User: A phenylalanine stands out at this site on 7,8-dihydroneopterin aldolase, among charged and small nonpolar residues. How does a 65-residue minibinder fare there?

Target: MQCEGPDVDRIILPEMPLRARVGVSAEERASEQEIFVDVELGLDLRPAGTSDDFGLTVDYEAVCEAVAAVARSRPFALIEAIAEECARVVLTAFAVEEVRVRVRKPGALRSRGVPYAAVEVLRRRG

Starting binder: DEEEMIKKIIKIIKEYPDNPDAQIALDILIAFMRRAKKKKRKSKSIKKVLKGLYNLLKSIREEQQ

The two are predicted to dock like this:
């Protein structure tokens, strides 16, 4: 079945360095750690692009501020929860059709020689 | 009117001071308005962000009923 949606234009906000209290153990959640968040915003960019009108696009600096605010909002056990909350806030507060969020936690698997653990979620309006 | 929207947003935030979404909305509002003032953003683009913050805050009220 061909039920995949069509490709949609994207705004790409790569590798936002953020501070978050995250980890399954209470010891990990007691202190801030650096994480990296990528966000892709799916929306039709033609109205803004053809008119050169800032009012017709999404204020992606405001999206970065929203993502940072999520990271500071509380301790999290899971980077999956950070990713989910970022997606929810972005879809609720910004006029986008979809959002892709990737959260990367450096050093989470260092003992295994893996440089980081990451999760990625895709969420759509509707 | 931008100032009325901001007052509505702040009023809701004050009603739910410990709610994580209220804290998120406040952080966004402060950072955005500081930057929008510095960059002299147009009223229409400011209103879009403020409406989005209000949408986030509406879910708090629905949750609390």
């Amino acid at each position: 079945m061909q039920c995949e949606g069509p490709d949609v234009d994207r705004i790409i906000l790569p590798e936002m360095p953020l501070r978050a209290r995250v980890g399954v153990s209470a010891e990990e959640r007691a202190s801030e750690q650096e994480i990296f968040v990528d966000v892709e915003l799916g929306l039709d960019l033609r109205p803004a692009g053809t008119s050169d009108d800032f009012g017709l696009t999404v204020d992606y600096e405001a999206v970065c501020e929203a993502v940072a605010a999520v990271a500071r909002s509380r301790p999290f056990a899971l980077i999956e929860a950070i990713a989910e909350e970022c997606a929810r806030v972005v879809l609720t507060a910004f006029a986008v059709e979809e959002v892709r969020v990737r959260v990367r936690k450096p050093g989470a698997l260092r003992s295994r020689g893996v440089p980081y653990a990451a999760v990625e979620v895709l969420r759509r309006r509707g | 009117d931008e100032e009325e929207m901001i007052k509505k947003i702040i009023k809701i935030i004050k009603e739910y001071p410990d709610n994580p979404d209220a804290q998120i909305a406040l952080d966004i509002l402060i950072a955005f308005m500081r930057r929008a003032k510095k960059k002299k953003r147009k009223s229409k683009s400011i209103k879009k962000v403020l409406k989005g913050l209000y949408n986030l805050l509406k879910s708090i009220r629905e949750e609390q009923q």

Reply: Every structure and binding effect here is computed, so however plausible, none is a measurement. The binder meets the target mainly through its second and third helices. Each step is compared with the baseline, the best design so far.

User: Binder F32 only grazes the target, while R35 forms salt bridges with target D59, E61 and E65. Could F32->L with R35->W weaken the interaction?

Reply: Unlikely; predicted binding stays similar. L32 makes no lasting contact, W35 lies against target E61 and A62, and binder V49 now meets A62. Added packing may offset the lost salt bridges.

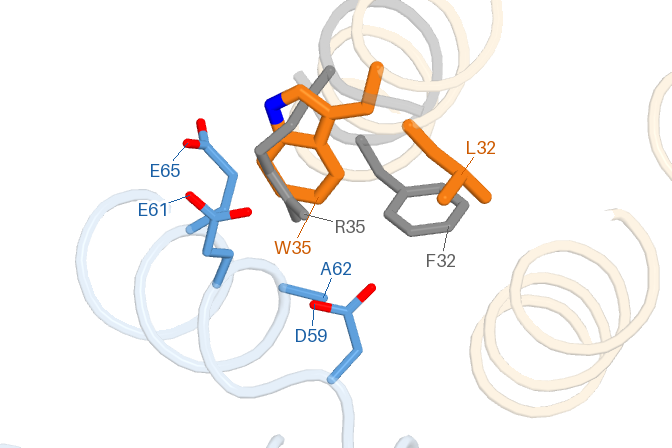
R35->W and F32->L near target D59, E61, A62 and E65, with old side chains gray, new ones orange and target residues blue. The close-ups each come from a single predicted structure, whose polar contacts are dashed; some don't hold up in repeat predictions, and the text doesn't count them.

User: Binder S45 rests on that phenylalanine, target F54, and binder S59 has no regular partner. Do S45->D and S59->Q bring stronger binding?

Reply: Yes, stronger binding is predicted, and this becomes the baseline. D45 stays on F54, while Q59 hydrogen-bonds to target R88 and T92. Glutamine's longer reach may explain the gain, though neither substitution appears alone.

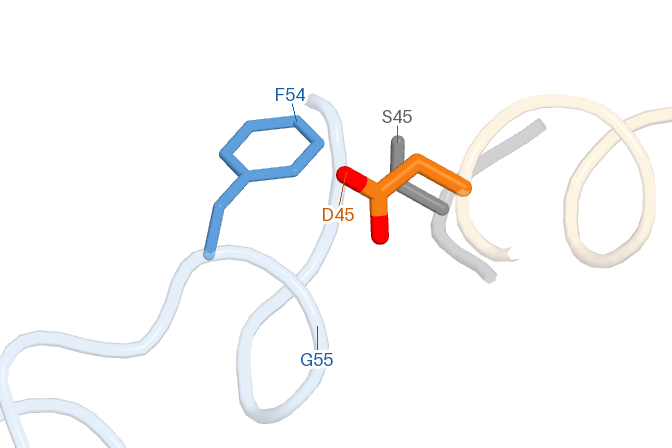
S45->D beside target F54 and G55.

User: Binder R41, in a loop, touches target F54 and pairs with E61, which R35 also binds. Is R35->Y with R41->I a gain-of-affinity change?

Reply: No, predicted affinity falls sharply. The variant cannot be placed reliably, so its contacts are unknown. Removing both positive charges from an acidic patch is a plausible cause.

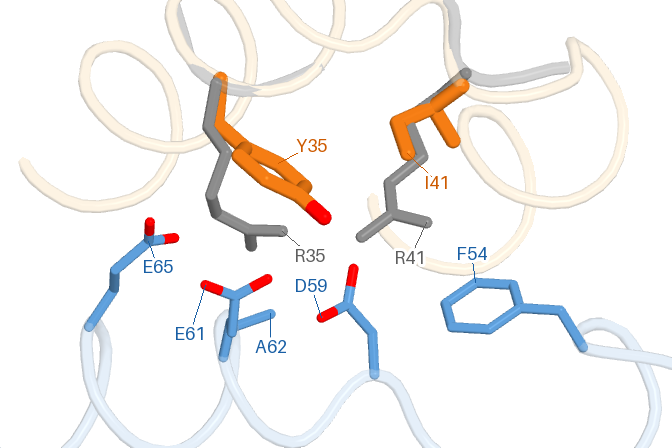
R35->Y and R41->I, laid onto the earlier design's pose, near target F54, D59, E61, A62 and E65.

User: Binder D21 pairs with target R88 but sits near the like-charged E85. Could D21->E weaken the interaction?

Reply: Yes, the prediction is weaker binding. E21 keeps both the salt bridge and the acidic neighbour, and binder P20 gains contact with target R74. These contacts do not explain the loss.

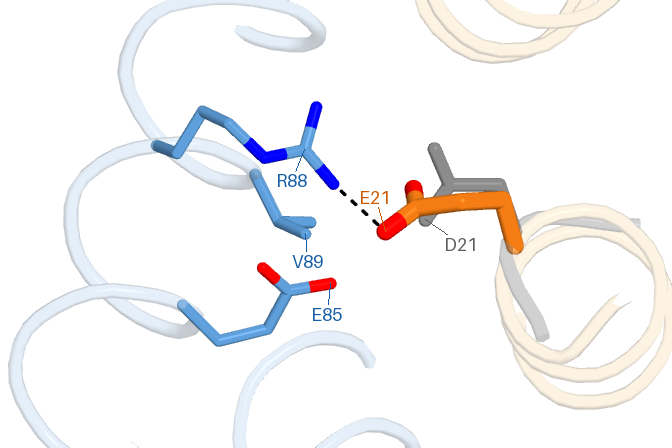
D21->E near target E85, R88 and V89.

User: Binder I24 nestles among target A69, V70, S73 and V89, and D45 sits on F54. Do I24->T and D45->M bind more strongly than the baseline?

Reply: No, modelled binding is far weaker. T24 retains only A69. M45 touches F54 and G55, but binder K44 loses its salt bridge to target D53. Small, polar threonine probably suits the largely nonpolar patch poorly, though either substitution could contribute.

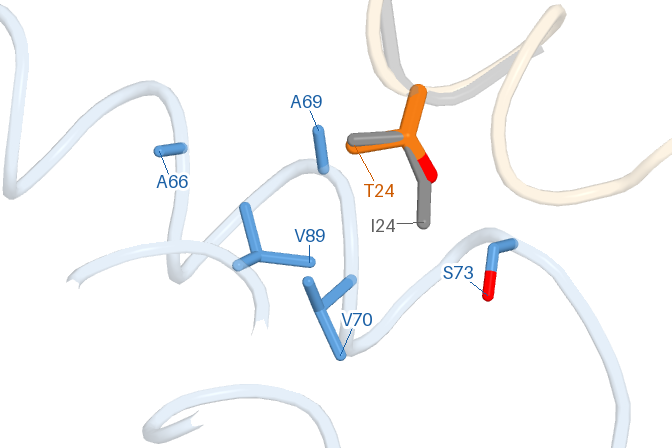
I24->T among target A66, A69, V70, S73 and V89.

User: Binder I28 leans on target A66. Is I28->M a gain-of-affinity substitution?

Reply: No, predicted affinity is about the same. M28 keeps A66 and reaches target F94, and binder P20 meets R74. Either nonpolar side chain seems adequate, so I28 stays.

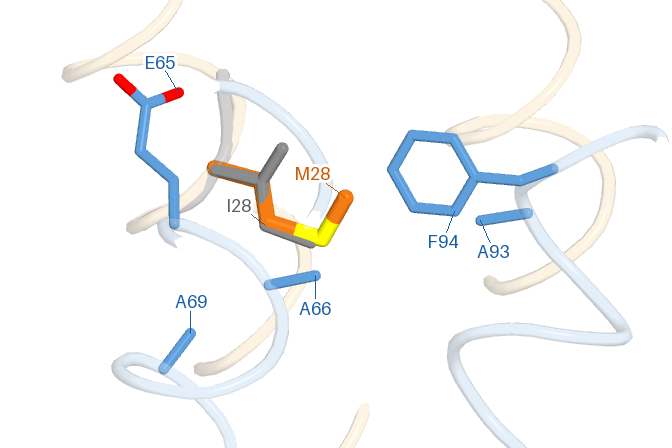
I28->M near target E65, A66, A69, A93 and F94.

User: Binder R41 still touches target F54 and pairs with E61. Could R41->K weaken the interaction?

Reply: Unlikely; it is predicted to strengthen it, and K41 joins the baseline. The lysine gives up those contacts for a salt bridge with target D59. It may simply place the positive charge better within the acidic patch.

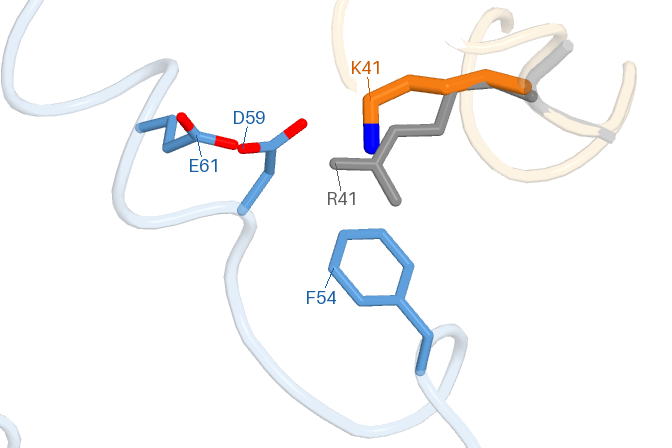
R41->K near target F54, D59 and E61.

User: Binder R35 bridges target D59, E61 and E65. Does R35->K bring stronger binding?

Reply: No, computed binding weakens. K35 pairs only with E65. Arginine's broad guanidinium group can span neighbouring carboxylates, and lysine apparently offers neither that spread nor the packing surface of tryptophan.

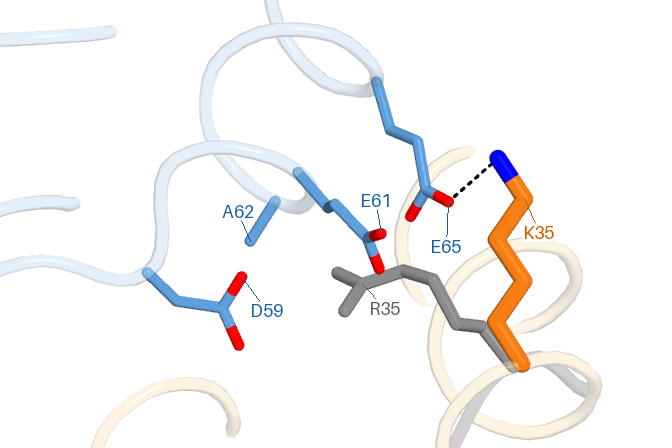
R35->K facing target D59, E61, A62 and E65.

User: Binder A31 sits against target E65, and D45 against F54. Is A31->G with D45->S a gain-of-affinity change?

Reply: No, it greatly reduces predicted affinity. G31 hardly reaches E65, and although S45 stays on F54, the bridge from binder K44 to target D53 disappears. Glycine removes a methyl group and tends to destabilize helices, which may add to the cost of undoing D45.

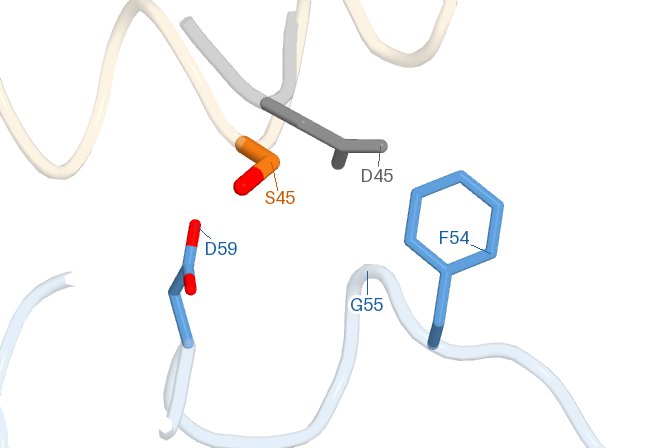
D45->S near target F54, G55 and D59.

User: Binder I24 covers the patch around target V70, and K39 pairs with target E61. Could I24->V with K39->R weaken the interaction?

Reply: Yes, it likely does in the model. R39 keeps the E61 bridge, while V24 holds A69 and V70 but loses S73 and V89. That suggests the shorter valine is responsible, though this pair cannot establish it.

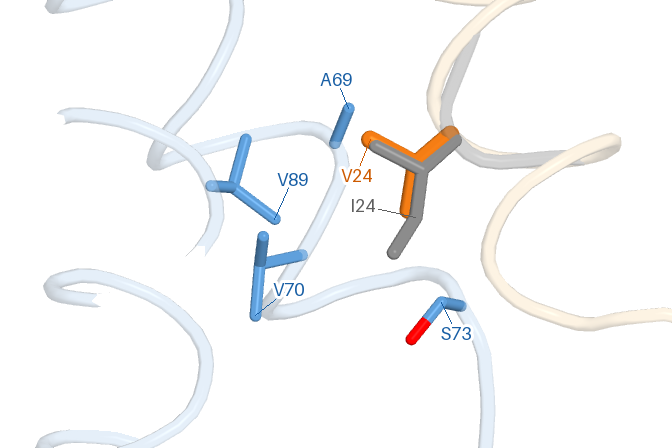
I24->V among target A69, V70, S73 and V89.

User: Binder K48 hydrogen-bonds to the backbone of target G55 and T57, and R35 holds the acidic patch. Do R35->Y and K48->L bring stronger binding?

Reply: No, far weaker binding is predicted. Y35 merely rests on E61, and L48 only brushes G55. Binder F32 gains target A62, but binder D27 loses contact with A69 and K39 its bridge to E61. Leucine's side chain cannot hydrogen-bond, which probably compounds the missing salt bridges.

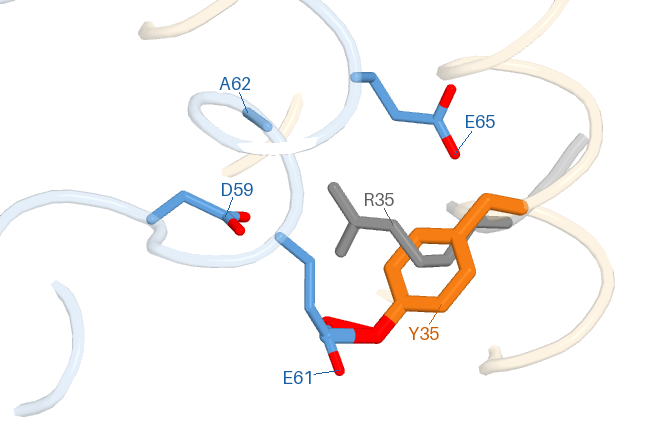
R35->Y facing target D59, E61, A62 and E65.

User: Binder K41 pairs with target D59. Is K41->N a gain-of-affinity substitution?

Reply: No, predicted affinity drops steeply. N41 finds no lasting partner. Asparagine is short and neutral, so this position appears to need a long, positive side chain.

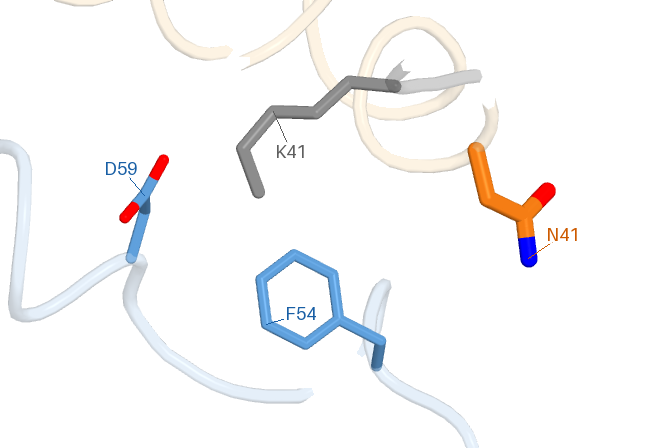
K41->N near target F54 and D59.

User: Binder D21 pairs with target R88 beside E85, while D27 touches target A69 and pairs with R72. Could D21->T with D27->E weaken the interaction?

Reply: Unlikely; the model has it strengthening, and both enter the baseline. T21 hydrogen-bonds to R88 without bringing a negative charge near E85. E27 keeps A69 and R72, and binder P20 meets target R74. Relieved repulsion is a reasonable explanation, but E27 may share the credit.

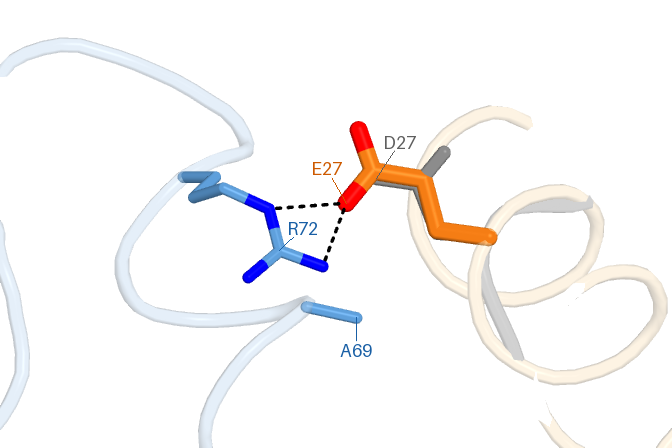
D27->E beside target A69 and R72.

User: Binder I24 still contacts target A69, V70, S73 and V89. Does I24->V alone bind more strongly than the baseline?

Reply: No, predicted binding weakens. V24 keeps A69, V70 and V89 but loses S73. Isoleucine's extra carbon evidently helps fill this patch.

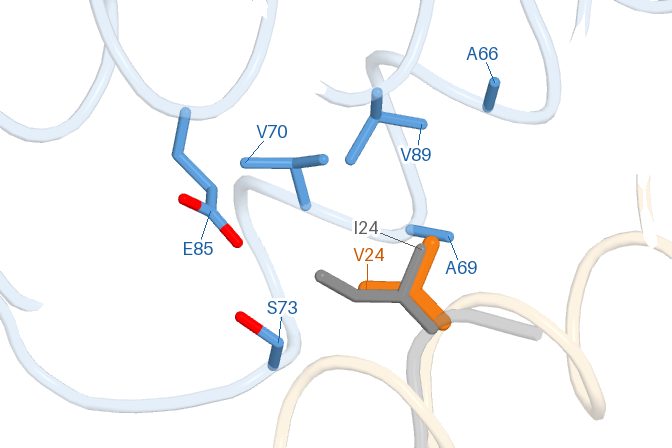
I24->V among target A66, A69, V70, S73, E85 and V89.

User: Binder Q23 has no regular partner, and Q59 hydrogen-bonds to target R88 and T92. Is Q23->K with Q59->K a gain-of-affinity change?

Reply: No, computed affinity is essentially unchanged, and the baseline stands. K23 touches target S73 but approaches the like-charged target R21. K59 rests on T92 without the hydrogen bonds. Either gains and losses cancel, or those bonds matter less than they seemed to.

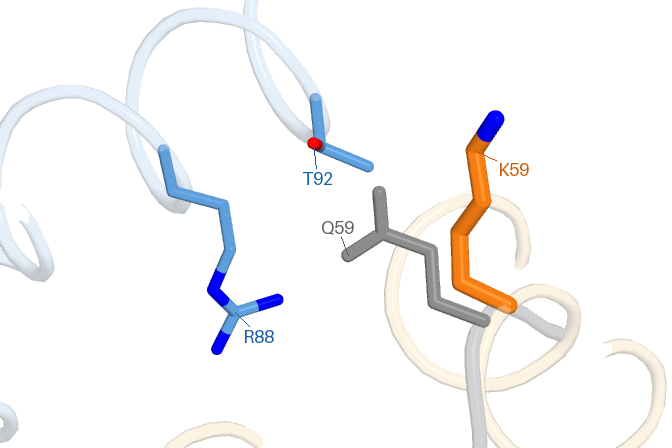
Q59->K beside target R88 and T92.

User: Binder F32 skims target D59, A62 and E65, and G52 skims T92 and A93. Could F32->K with G52->W weaken the interaction?

Reply: Yes, the predicted loss is large, and no dependable bound arrangement emerges. Tryptophan may not fit where glycine faces the target, and lysine may disturb the binder's own packing; neither cause is isolated.

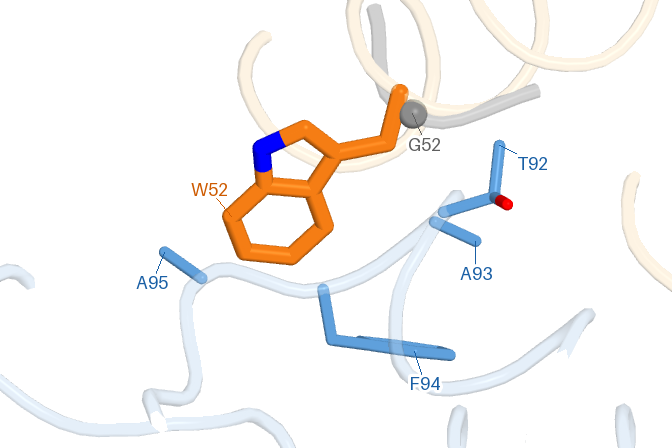
G52->W near target T92, A93, F94 and A95.

User: Binder A31 contacts target E65, and V49 lies just at the edge of A62. Do A31->G and V49->K bring stronger binding?

Reply: No, modelled binding weakens. G31 again draws away from E65. K49 pairs with target D59, binder R34 pairs with E65, and binder F32 and R35 meet A62. However, K41 loses D59, D45 loses F54 and K48 loses T57. The new lysine may displace useful contacts, with glycine adding its own cost.

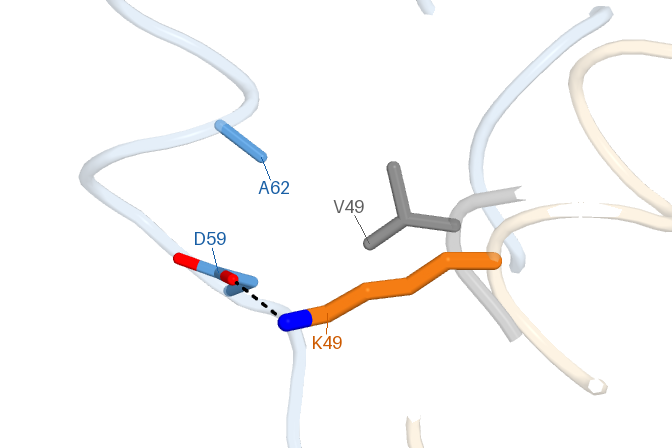
V49->K near target D59 and A62.

User: Binder N55 only brushes target T92, and I24 fills the patch around V70. Is I24->V with N55->A a gain-of-affinity change?

Reply: No, it lowers predicted affinity. A55 remains marginal at T92, and V24 again loses S73. Valine alone also fares worse, so it probably accounts for this result.

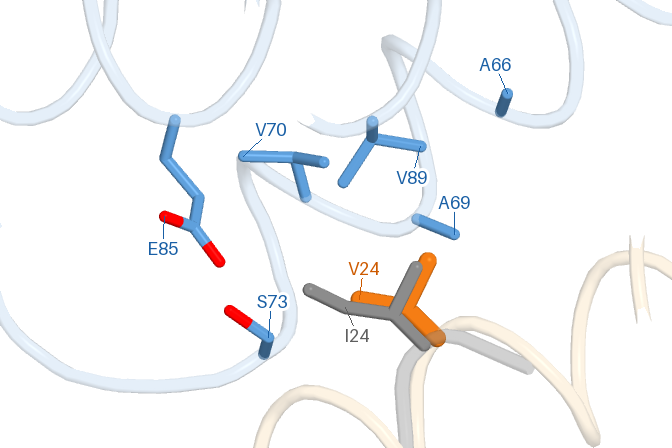
I24->V amid target A66, A69, V70, S73, E85 and V89.

User: Which design is best overall?

Reply: The one carrying D21->T, D27->E, R41->K, S45->D and S59->Q. It is predicted to bind far better than the start, with a confidently modelled interface.

Final binder: DEEEMIKKIIKIIKEYPDNPTAQIALEILIAFMRRAKKKKKKSKDIKKVLKGLYNLLKQIREEQQ

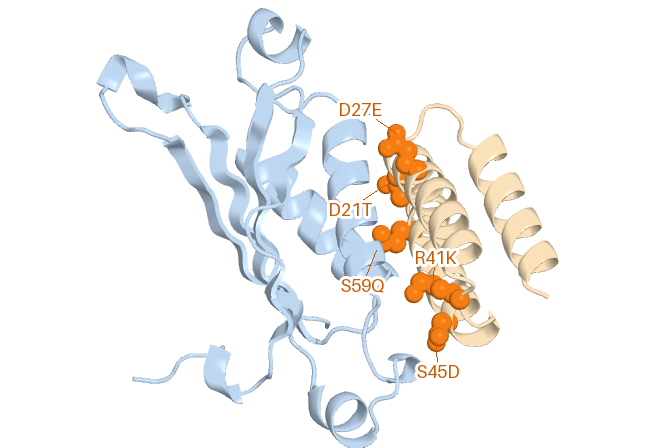
The final complex, with the target pale blue, the binder pale orange and side chains that differ from the start as orange spheres.

User: What does this target want from a binder?

Reply: The predictions favor positive charge against target D59, E61 and E65, with arginine at binder position 35 and lysine at 41. Tryptophan at 35 is tolerated alongside L32, but lysine there fares worse. Binder I24 should keep its full size against target A69, V70, S73 and V89, supported by isoleucine or methionine at 28, A31 on target E65, and L56 on target V89 and T92.

Around target F54, the favored design has binder D45 on the ring, K44 paired with target D53, and K48 bonded to the nearby backbone. At the other end, it has neutral T21 and Q59 at target R88, and acidic E27 at target R72. Most of these preferences rest on paired substitutions or on contacts alone, so they are less certain.

The predictions argue most clearly against shrinking binder I24, removing the charge at 41, or lengthening the acid at 21. Tyrosine at 35, glycine at 31, leucine at 48, lysine at 32 or 49 and tryptophan at 52 also merit caution, though each appears only in combination.